Mutations in a nanobody against an ArsR/SmtB family metalloregulator

The target was a bacterial metalloregulator, a transcription factor of the ArsR/SmtB family.

Target sequence: MKGDAPPGPSCCPAPNTAQDLRPVEGREADEELAALAKAIAHPARVQILRILARKTSCICGDIVDELPLAQSTVSQHLKILKEAGLVRGEVDGPRVCYCIEPAALRRLKALVGGL

Starting nanobody, numbered sequentially along the chain: QVQLVESGGGSVQAGGSLRLSCAASGNTFFLRMMGWFRQAPGKEREGVAALSTGSGSTYYADSVKGRFTVSLDNAKNTVYLQMNSLKPEDTALYYCAALYYANPDYWGSPEKYRYWGQGTQVTVSA

This is the structural model for those sequences.
């Protein structure tokens, strides 16, 4: 049995569960959709999101092992996803732990659905 | 909706310092970028500094690098602009602005920002 990632509420802060009632149409929504789409417009970033979405807990330090990329390249992709709000990350001692941000993913899906 | 209220403006002599504050209220959890802009009389509004709330990355206009520092207090939903070594050319109305999405390539482009404060005046005398 592969070990589950340890249950760790300190790995990433609790996500926001509030409903997002902002419109999905209009100039601001179009700009937001474009920014989110740009953040995912790379196969490596899509794969990072799939890896994080499959896990029921955050990933500390080992996401590089699941990708055929150098650590510096993975870190650049993670920065892009974090800036967009799709991924959360916290420094935990010598490691950085990553989690998907479900509210941002739901926002992206809603914006696409409003097309 | 998001409301932004600036404070901390005033008059100082050249070489002085001021700290601007921008308190954000309302639906602030989803903000991804917060920035400071300024507009001198007869000039276009220009980007001064900005901060990505997701990554913590900061951005500065060349004219203020090394003198100004943008920072965020998440607990107070407040962004600050520490302005040191002020010059008369820093005299302007300073605005806080915010976005619900990341825009690092256009951090200083005022047309990209949706939410704006009313502005706070900074006057630097020779």
């Amino acid at each position: 049995m592969k070990g589950d990632a340890p249950p760790g509420p300190s790995c990433c802060p609790a996500p926001n569960t509030a409903q997002d009632l902002r419109p999905v149409e209009g100039r601001e929504a179009d700009e937001e959709l474009a920014a989110l789409a740009k953040a995912i417009a790379h196969p490596a970033r899509v794969q990072i999101l799939r890896i994080l979405a499959r896990k029921t807990s955050c990933i500390c330090g080992d996401i590089v092992d699941e990708l055929p990329l150098a650590q510096s390249t993975v870190s650049q992709h993670l920065k892009i996803l974090k800036e967009a709000g799709l991924v959360r990350g916290e420094v935990d001692g010598p490691r950085v732990c990553y989690c998907i941000e479900p509210a941002a993913l739901r926002r992206l899906k809603a914006l696409v659905g409003g097309l | 909706q998001v409301q932004l209220v600036e404070s901390g403006g005033g008059s100082v002599q050249a070489g002085g310092s001021l700290r601007l504050s921008c308190a954000a209220s309302g639906n602030t959890f989803f903000l991804r970028m917060m920035g400071w802009f300024r507009q001198a009389p007869g000039k276009e509004r220009e980007g001064v500094a900005a901060l990505s709330t997701g990554s913590g990355s900061t951005y500065y206009a060349d004219s203020v690098k090394g003198r100004f520092t943008v920072s965020l207090d998440n607990a107070k939903n407040t962004v600050y602009l520490q302005m040191n070594s002020l010059k008369p050319e820093d005299t302007a109305l300073y605005y806080c602005a915010a976005l619900y999405y990341a825009n690092p390539d256009y951090w200083g482009s005022p047309e990209k920002y949706r939410y704006w404060g009313q502005g706070t005046q900074v006057t630097v005398s020779a």

All structures and effects on binding were computed predictions rather than measurements.

1. The first variant combined G54W and S55H in CDR2 with R114Y in CDR3, and predicted affinity was essentially unchanged. Neither the starting nanobody nor this variant could be placed reliably on the target, so there were no contacts to compare. The starting design remained the running best.

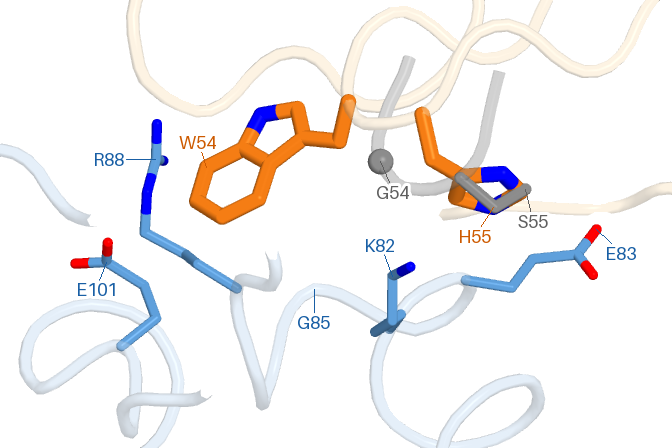
S55H and G54W are shown with the old side chains in gray, the new ones in orange, and target residues K82, E83, G85, R88 and E101 in blue. In every panel, a dashed line is a polar contact in that particular model; only those that persist from model to model count as bonds in the text.

2. With S52T alone in CDR2, predicted affinity was higher. The nanobody now took up a defined position, in which T52 hydrogen-bonded to E83, on a target helix, and rested against it. Threonine keeps the hydroxyl of serine and adds a methyl group, which may have oriented the hydroxyl toward the carboxylate while supplying some packing surface. S52T was carried forward.

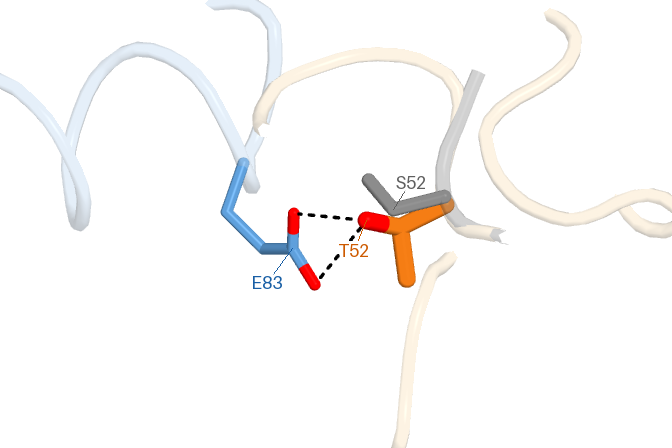
S52T is shown with target residue E83.

3. R32I in CDR1 was predicted to be severely damaging. In the running best, R32 hydrogen-bonded to the backbone of target A84 and lay against G85, where a helix gives way to a loop. With isoleucine, no reliable binding arrangement emerged. A short, branched hydrocarbon has neither the reach nor the hydrogen-bond donors of arginine, so this single mutation suggested that the contact at the helix end helped anchor the nanobody.

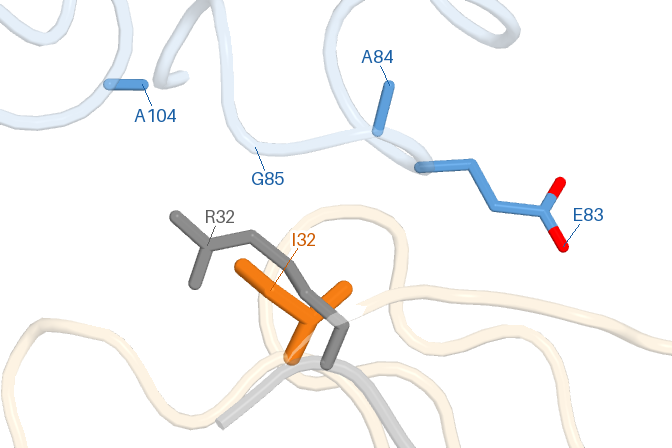
R32I is shown with target residues E83, A84, G85 and A104.

4. T28I and R32S in CDR1, together with K112N in CDR3, gave much lower predicted affinity. Binder T28 had no consistent partner, and K112 sat near the like-charged R27 of the target. Removing that lysine could have eased repulsion, yet the placement of the whole nanobody became uncertain. Loss of the R32 contacts was a plausible cause, although the mutations were not separated.

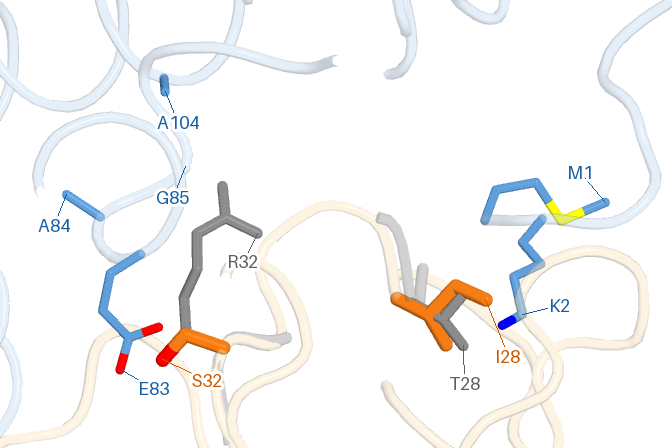
R32S and T28I are overlaid on the earlier design's pose, with target residues M1, K2, E83, A84, G85 and A104.

5. For G56H and S57D in CDR2 with Y101R in CDR3, predicted affinity was far lower. Binder G56 had grazed target E83, S57 had grazed K79 and E83, and Y101 had lain against the helical E31 and E32. The variant had no dependable pose. An aspartate near target E83 might have been repelled, or histidine might have crowded the loop. Offering arginine to the target's glutamates did not rescue the combination.

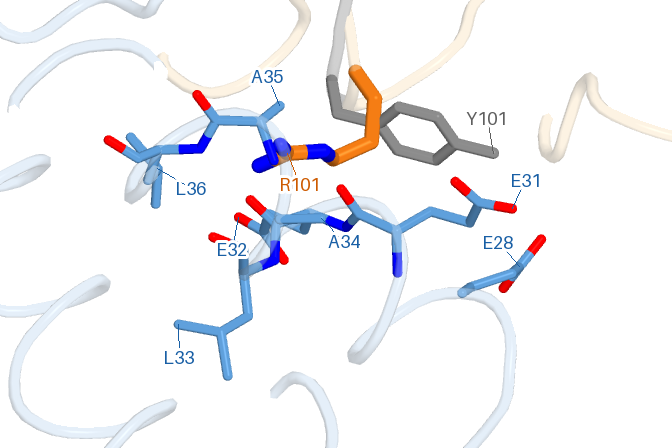
Y101R is overlaid on the earlier design's pose, with target residues including E28, E31, E32 and A35.

6. The CDR1 mutations N27S, F29Y and R32Q were predicted to be strongly damaging. Previously, binder N27 had brushed target A18 and Q19, and F29 had packed against N16 and E101. The new contacts could not be assigned. Glutamine can donate hydrogen bonds but is shorter than arginine and uncharged, so it may have served poorly beside target A84. The other mutations could also have contributed.

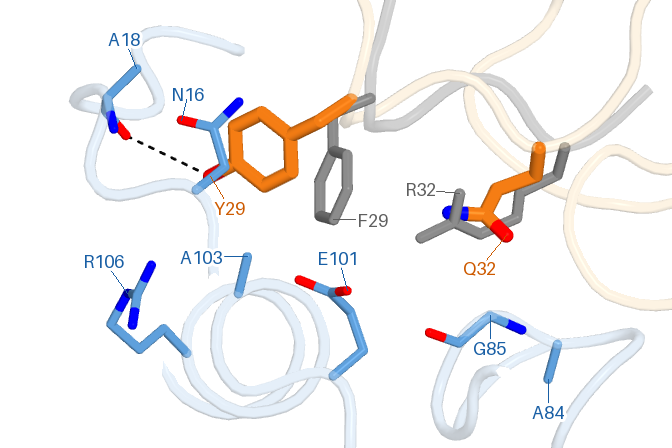
F29Y and R32Q are shown with target residues including N16, A18, A84, G85 and E101.

7. T28H and R32I in CDR1, combined with S55G in CDR2, lowered predicted affinity. Binder S55 had packed against target K79 and hydrogen-bonded to E83 through both its backbone and its side chain. Glycine removed that hydroxyl, isoleucine replaced the arginine beside target A84, and the complex became poorly defined. The contacts did not explain why the loss was smaller than with R32I alone.

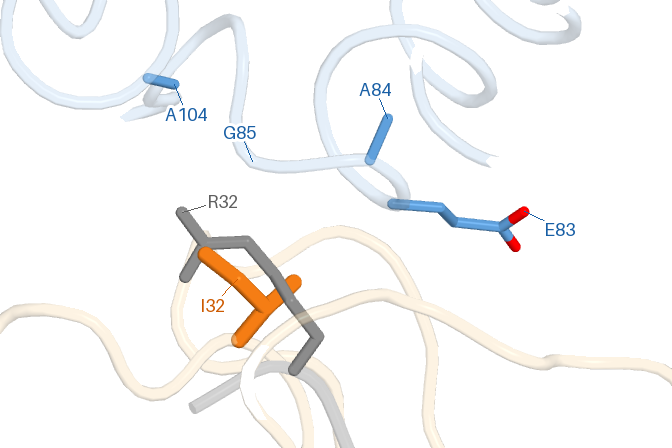
R32I appears beside target residues E83, A84, G85 and A104.

8. When F30L in CDR1 was paired with G54P in CDR2, predicted affinity was much lower. Binder F30 had rested on target loop residues D20 and R22, while G54 made only glancing contact with K82 and E83. No trustworthy pose remained. Leucine lacks the flat face that an aromatic ring can present to arginine, and proline restricts a backbone that glycine leaves flexible. Either change might have been responsible.

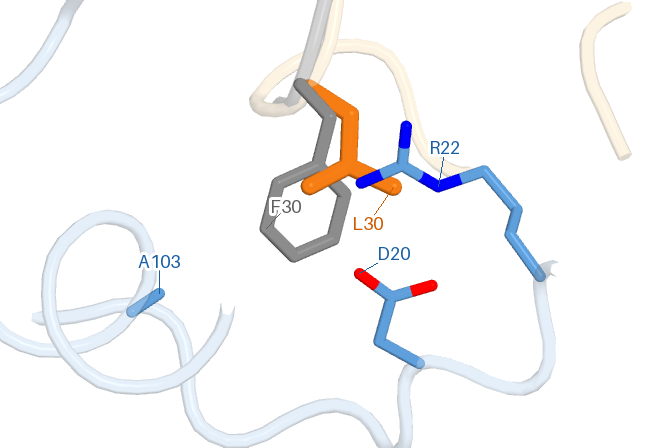
F30L is overlaid on the earlier design's pose, with target residues D20, R22 and A103.

9. R32K in CDR1 with Y100R in CDR3 was predicted to be highly damaging. Binder Y100 had packed against target R22 and E32, whereas the variant could not be positioned with confidence. Arginine at 100 would have brought a positive charge near target R22. Lysine at 32 kept the charge but lacked arginine's broad hydrogen-bonding group. Both were possible explanations.

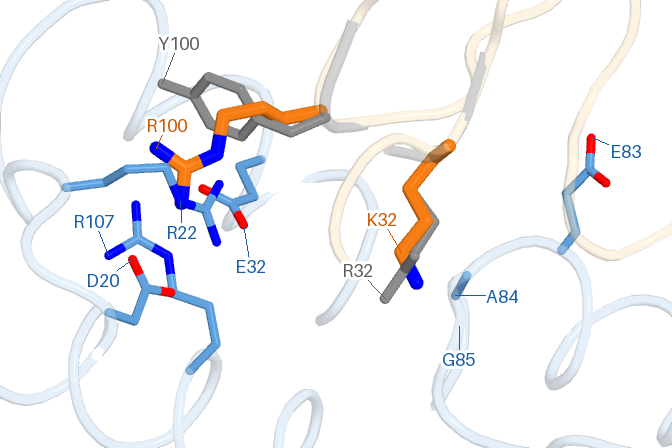
Y100R and R32K are overlaid on the earlier design's pose, with target residues including R22, E32, A84 and G85.

10. A variant carrying R32M in CDR1, T52Y in CDR2 and Y106K in CDR3 had far lower predicted affinity. Each replaced residue had made a hydrogen bond to the target: R32 to the A84 backbone, T52 to E83, and Y106 to E31. The interface was no longer well defined. Methionine lacks a side-chain donor, and tyrosine would put its hydroxyl much farther out than threonine, but no mutation could be singled out.

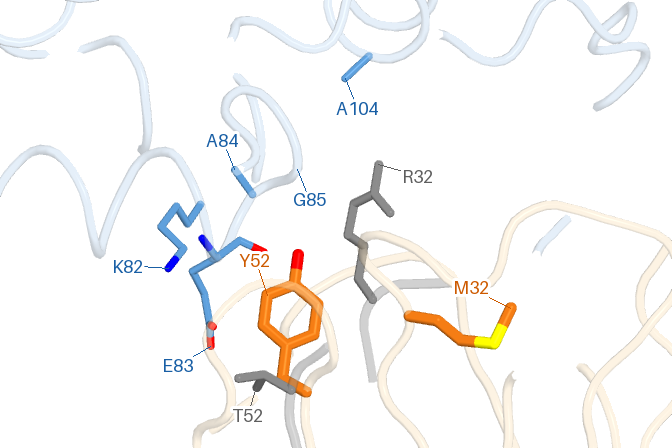
T52Y and R32M are overlaid on the earlier design's pose, with target residues K82, E83, A84, G85 and A104.

11. S55A in CDR2 with Y100H in CDR3 was predicted to be advantageous. A55 gave up the serine's side-chain hydrogen bond to target E83 but kept the backbone bond and packed against K79 and E83. Nearby, binder S57 gained a hydrogen bond to E83, perhaps compensating for the missing hydroxyl. H100 lost the tyrosine's packing against target E32, but stayed against R22 and added a hydrogen bond to it, as an unprotonated histidine nitrogen can. The benefit could not be divided between the mutations, and both joined S52T in the running best.

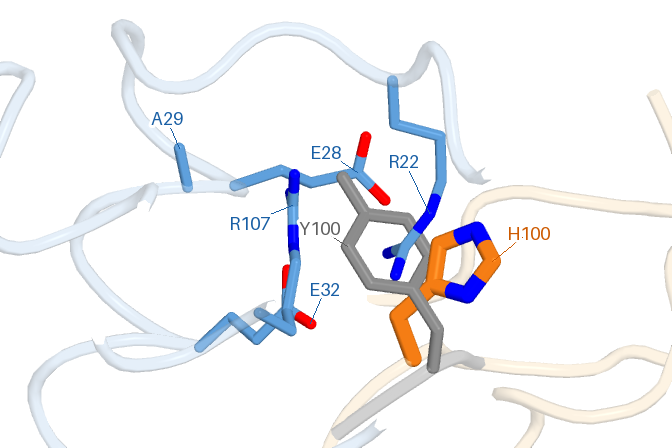
Y100H is shown with target residues R22, E28, A29, E32 and R107.

12. The reversion A55S, together with H100N, gave lower predicted affinity. S55 recovered its side-chain hydrogen bond to target E83 while binder S57 lost its own, suggesting that these serines were alternative donors to the same glutamate. N100 only skimmed target R22, E28 and E32, without the histidine's bond and packing at R22. This was consistent with position 100 favoring a ring, though the reversion might also have mattered. The running best kept A55 and H100.

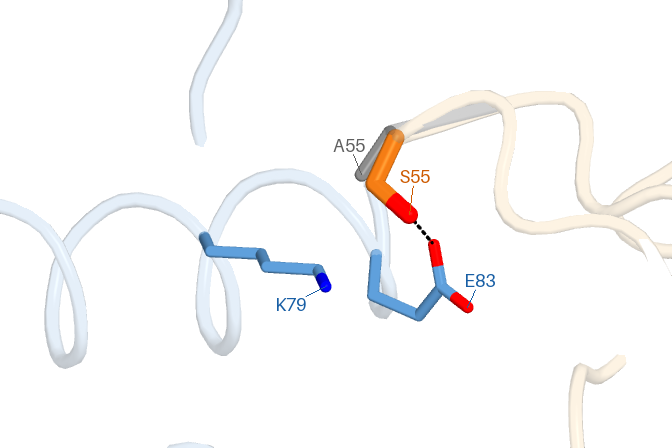
A55S is shown with target residues K79 and E83.

13. With F29Y and F30L in CDR1 and A102G in CDR3, predicted affinity was sharply lower. Binder F29 had lain against target N16, E101 and A103, and F30 against D20, R22 and A103. Binder A102 had only slight contact with target A35 and E83. The variant found no convincing placement. Both phenylalanine mutations had appeared in earlier unfavorable combinations, which hinted that these rings mattered, but neither was tested alone.

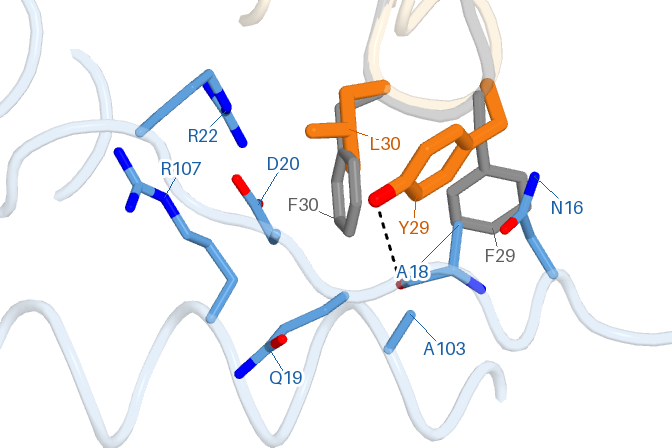
F29Y and F30L are shown with target residues including N16, A18, D20, R22 and A103.

14. R32S in CDR1 and Y101F in CDR3 were together predicted to be very damaging. The arrangement that had held binder R32 at target A84 and G85, and Y101 at E31 and E32, gave way to an uncertain one. Phenylalanine removed only a hydroxyl, whereas serine removed most of the arginine side chain, making R32S the likelier cause.

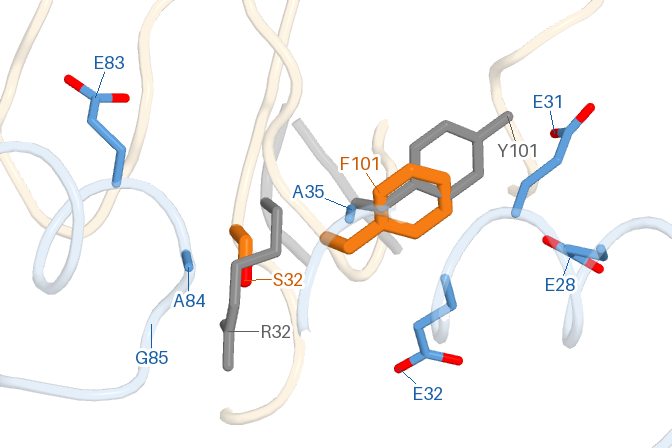
Y101F and R32S are shown with target residues including E31, E32, A84 and G85.

15. R32K in CDR1, this time with Y101Q and A102T in CDR3, left predicted affinity far below that of the running best. The mutations affected the residues facing target A84 and G85 and the helix bearing E31, E32 and A35, and the modelled complex was too uncertain to show replacement contacts. A positive charge at binder position 32 may not have been enough, although lysine was never tried there by itself.

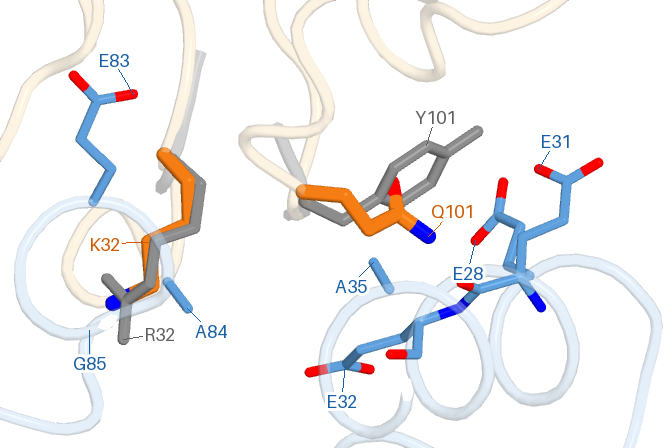
Y101Q and R32K are shown with target residues including E31, E32, A35, A84 and G85.

16. Y101V alone in CDR3 was predicted to be tolerated, with little net change. Valine packed against target E31 and E32 as tyrosine had. Elsewhere, binder F30 gained packing against target R107, R32 lost its packing against G85, and K112 no longer sat near R27. An aromatic ring thus seemed dispensable at position 101, which strengthened the case against R32S in variant 14. The running best retained Y101.

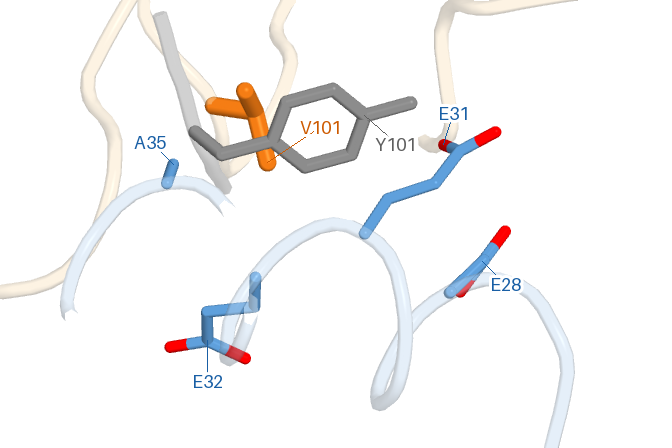
Y101V is shown with target residues E28, E31, E32 and A35.

17. For the CDR3 mutations H100W, N103D and R114N, predicted affinity was higher. W100 lost the histidine's hydrogen bond but spread across target R22, P23, E28 and E32, plausibly because its larger ring could cover the proline and the hydrocarbon portions of the charged side chains. N114 replaced the arginine's salt bridge and packing at target E28 with a hydrogen bond. Binder position 103 had no consistent contact before or after. Meanwhile, binder Y101 gained a hydrogen bond to target E31 and packing against A35, F29 shifted from target E101 to D20, and F30 lost its packing against D20 and A103. Broader packing by tryptophan was an attractive explanation, but its effect was not isolated. All three mutations were kept.

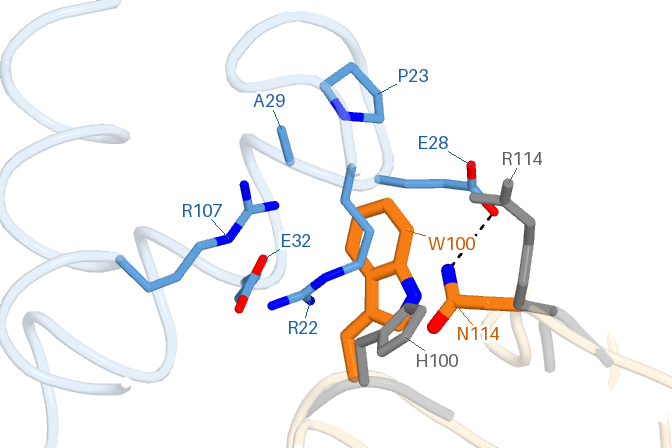
H100W and R114N are shown with target residues R22, P23, E28, A29, E32 and R107.

Variant 17 was the overall best. It differed from the start by S52T, S55A, Y100W, N103D and R114N, and had much higher predicted affinity and a confidently modelled interface.

Final nanobody sequence: QVQLVESGGGSVQAGGSLRLSCAASGNTFFLRMMGWFRQAPGKEREGVAALTTGAGSTYYADSVKGRFTVSLDNAKNTVYLQMNSLKPEDTALYYCAALWYADPDYWGSPEKYNYWGQGTQVTVSA

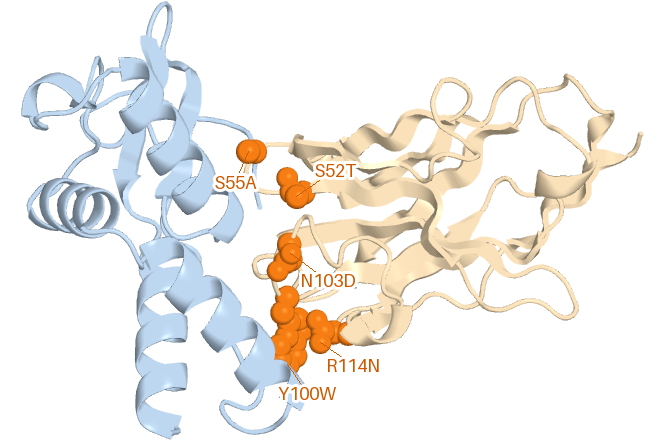
The whole final complex is shown with the target in pale blue, the binder in pale orange, and the side chains that differ from the start as orange spheres.

Around the end of the target helix bearing E83, the predictions favored well-placed hydrogen-bond donors. The clearest evidence was for arginine at binder position 32, bonding to the target's A84 backbone, and threonine at 52, bonding to E83, since each was tested by a single mutation. A small alanine at 55 and a serine hydroxyl at 57 completed the contacts around target K79 and E83.

Along the target loop from N16 to P23 and the neighboring acidic helix, the predictions favored rings for packing, supported by polar contacts. These were phenylalanines at binder positions 29 and 30 and tryptophan at 100, all inferred from combined mutations, while position 101 accepted either tyrosine or valine. In the final model, binder N27 hydrogen-bonded to the backbone of target Q19, N114 bonded to E28, and K112 formed a salt bridge with E31.

Above all, the predictions argued against replacing binder R32, as every variant that did so had lower predicted affinity. More tentatively, they disfavored altering the CDR1 phenylalanines, putting arginine or asparagine at 100, and introducing bulk, proline or negative charge into CDR2 beside target E83.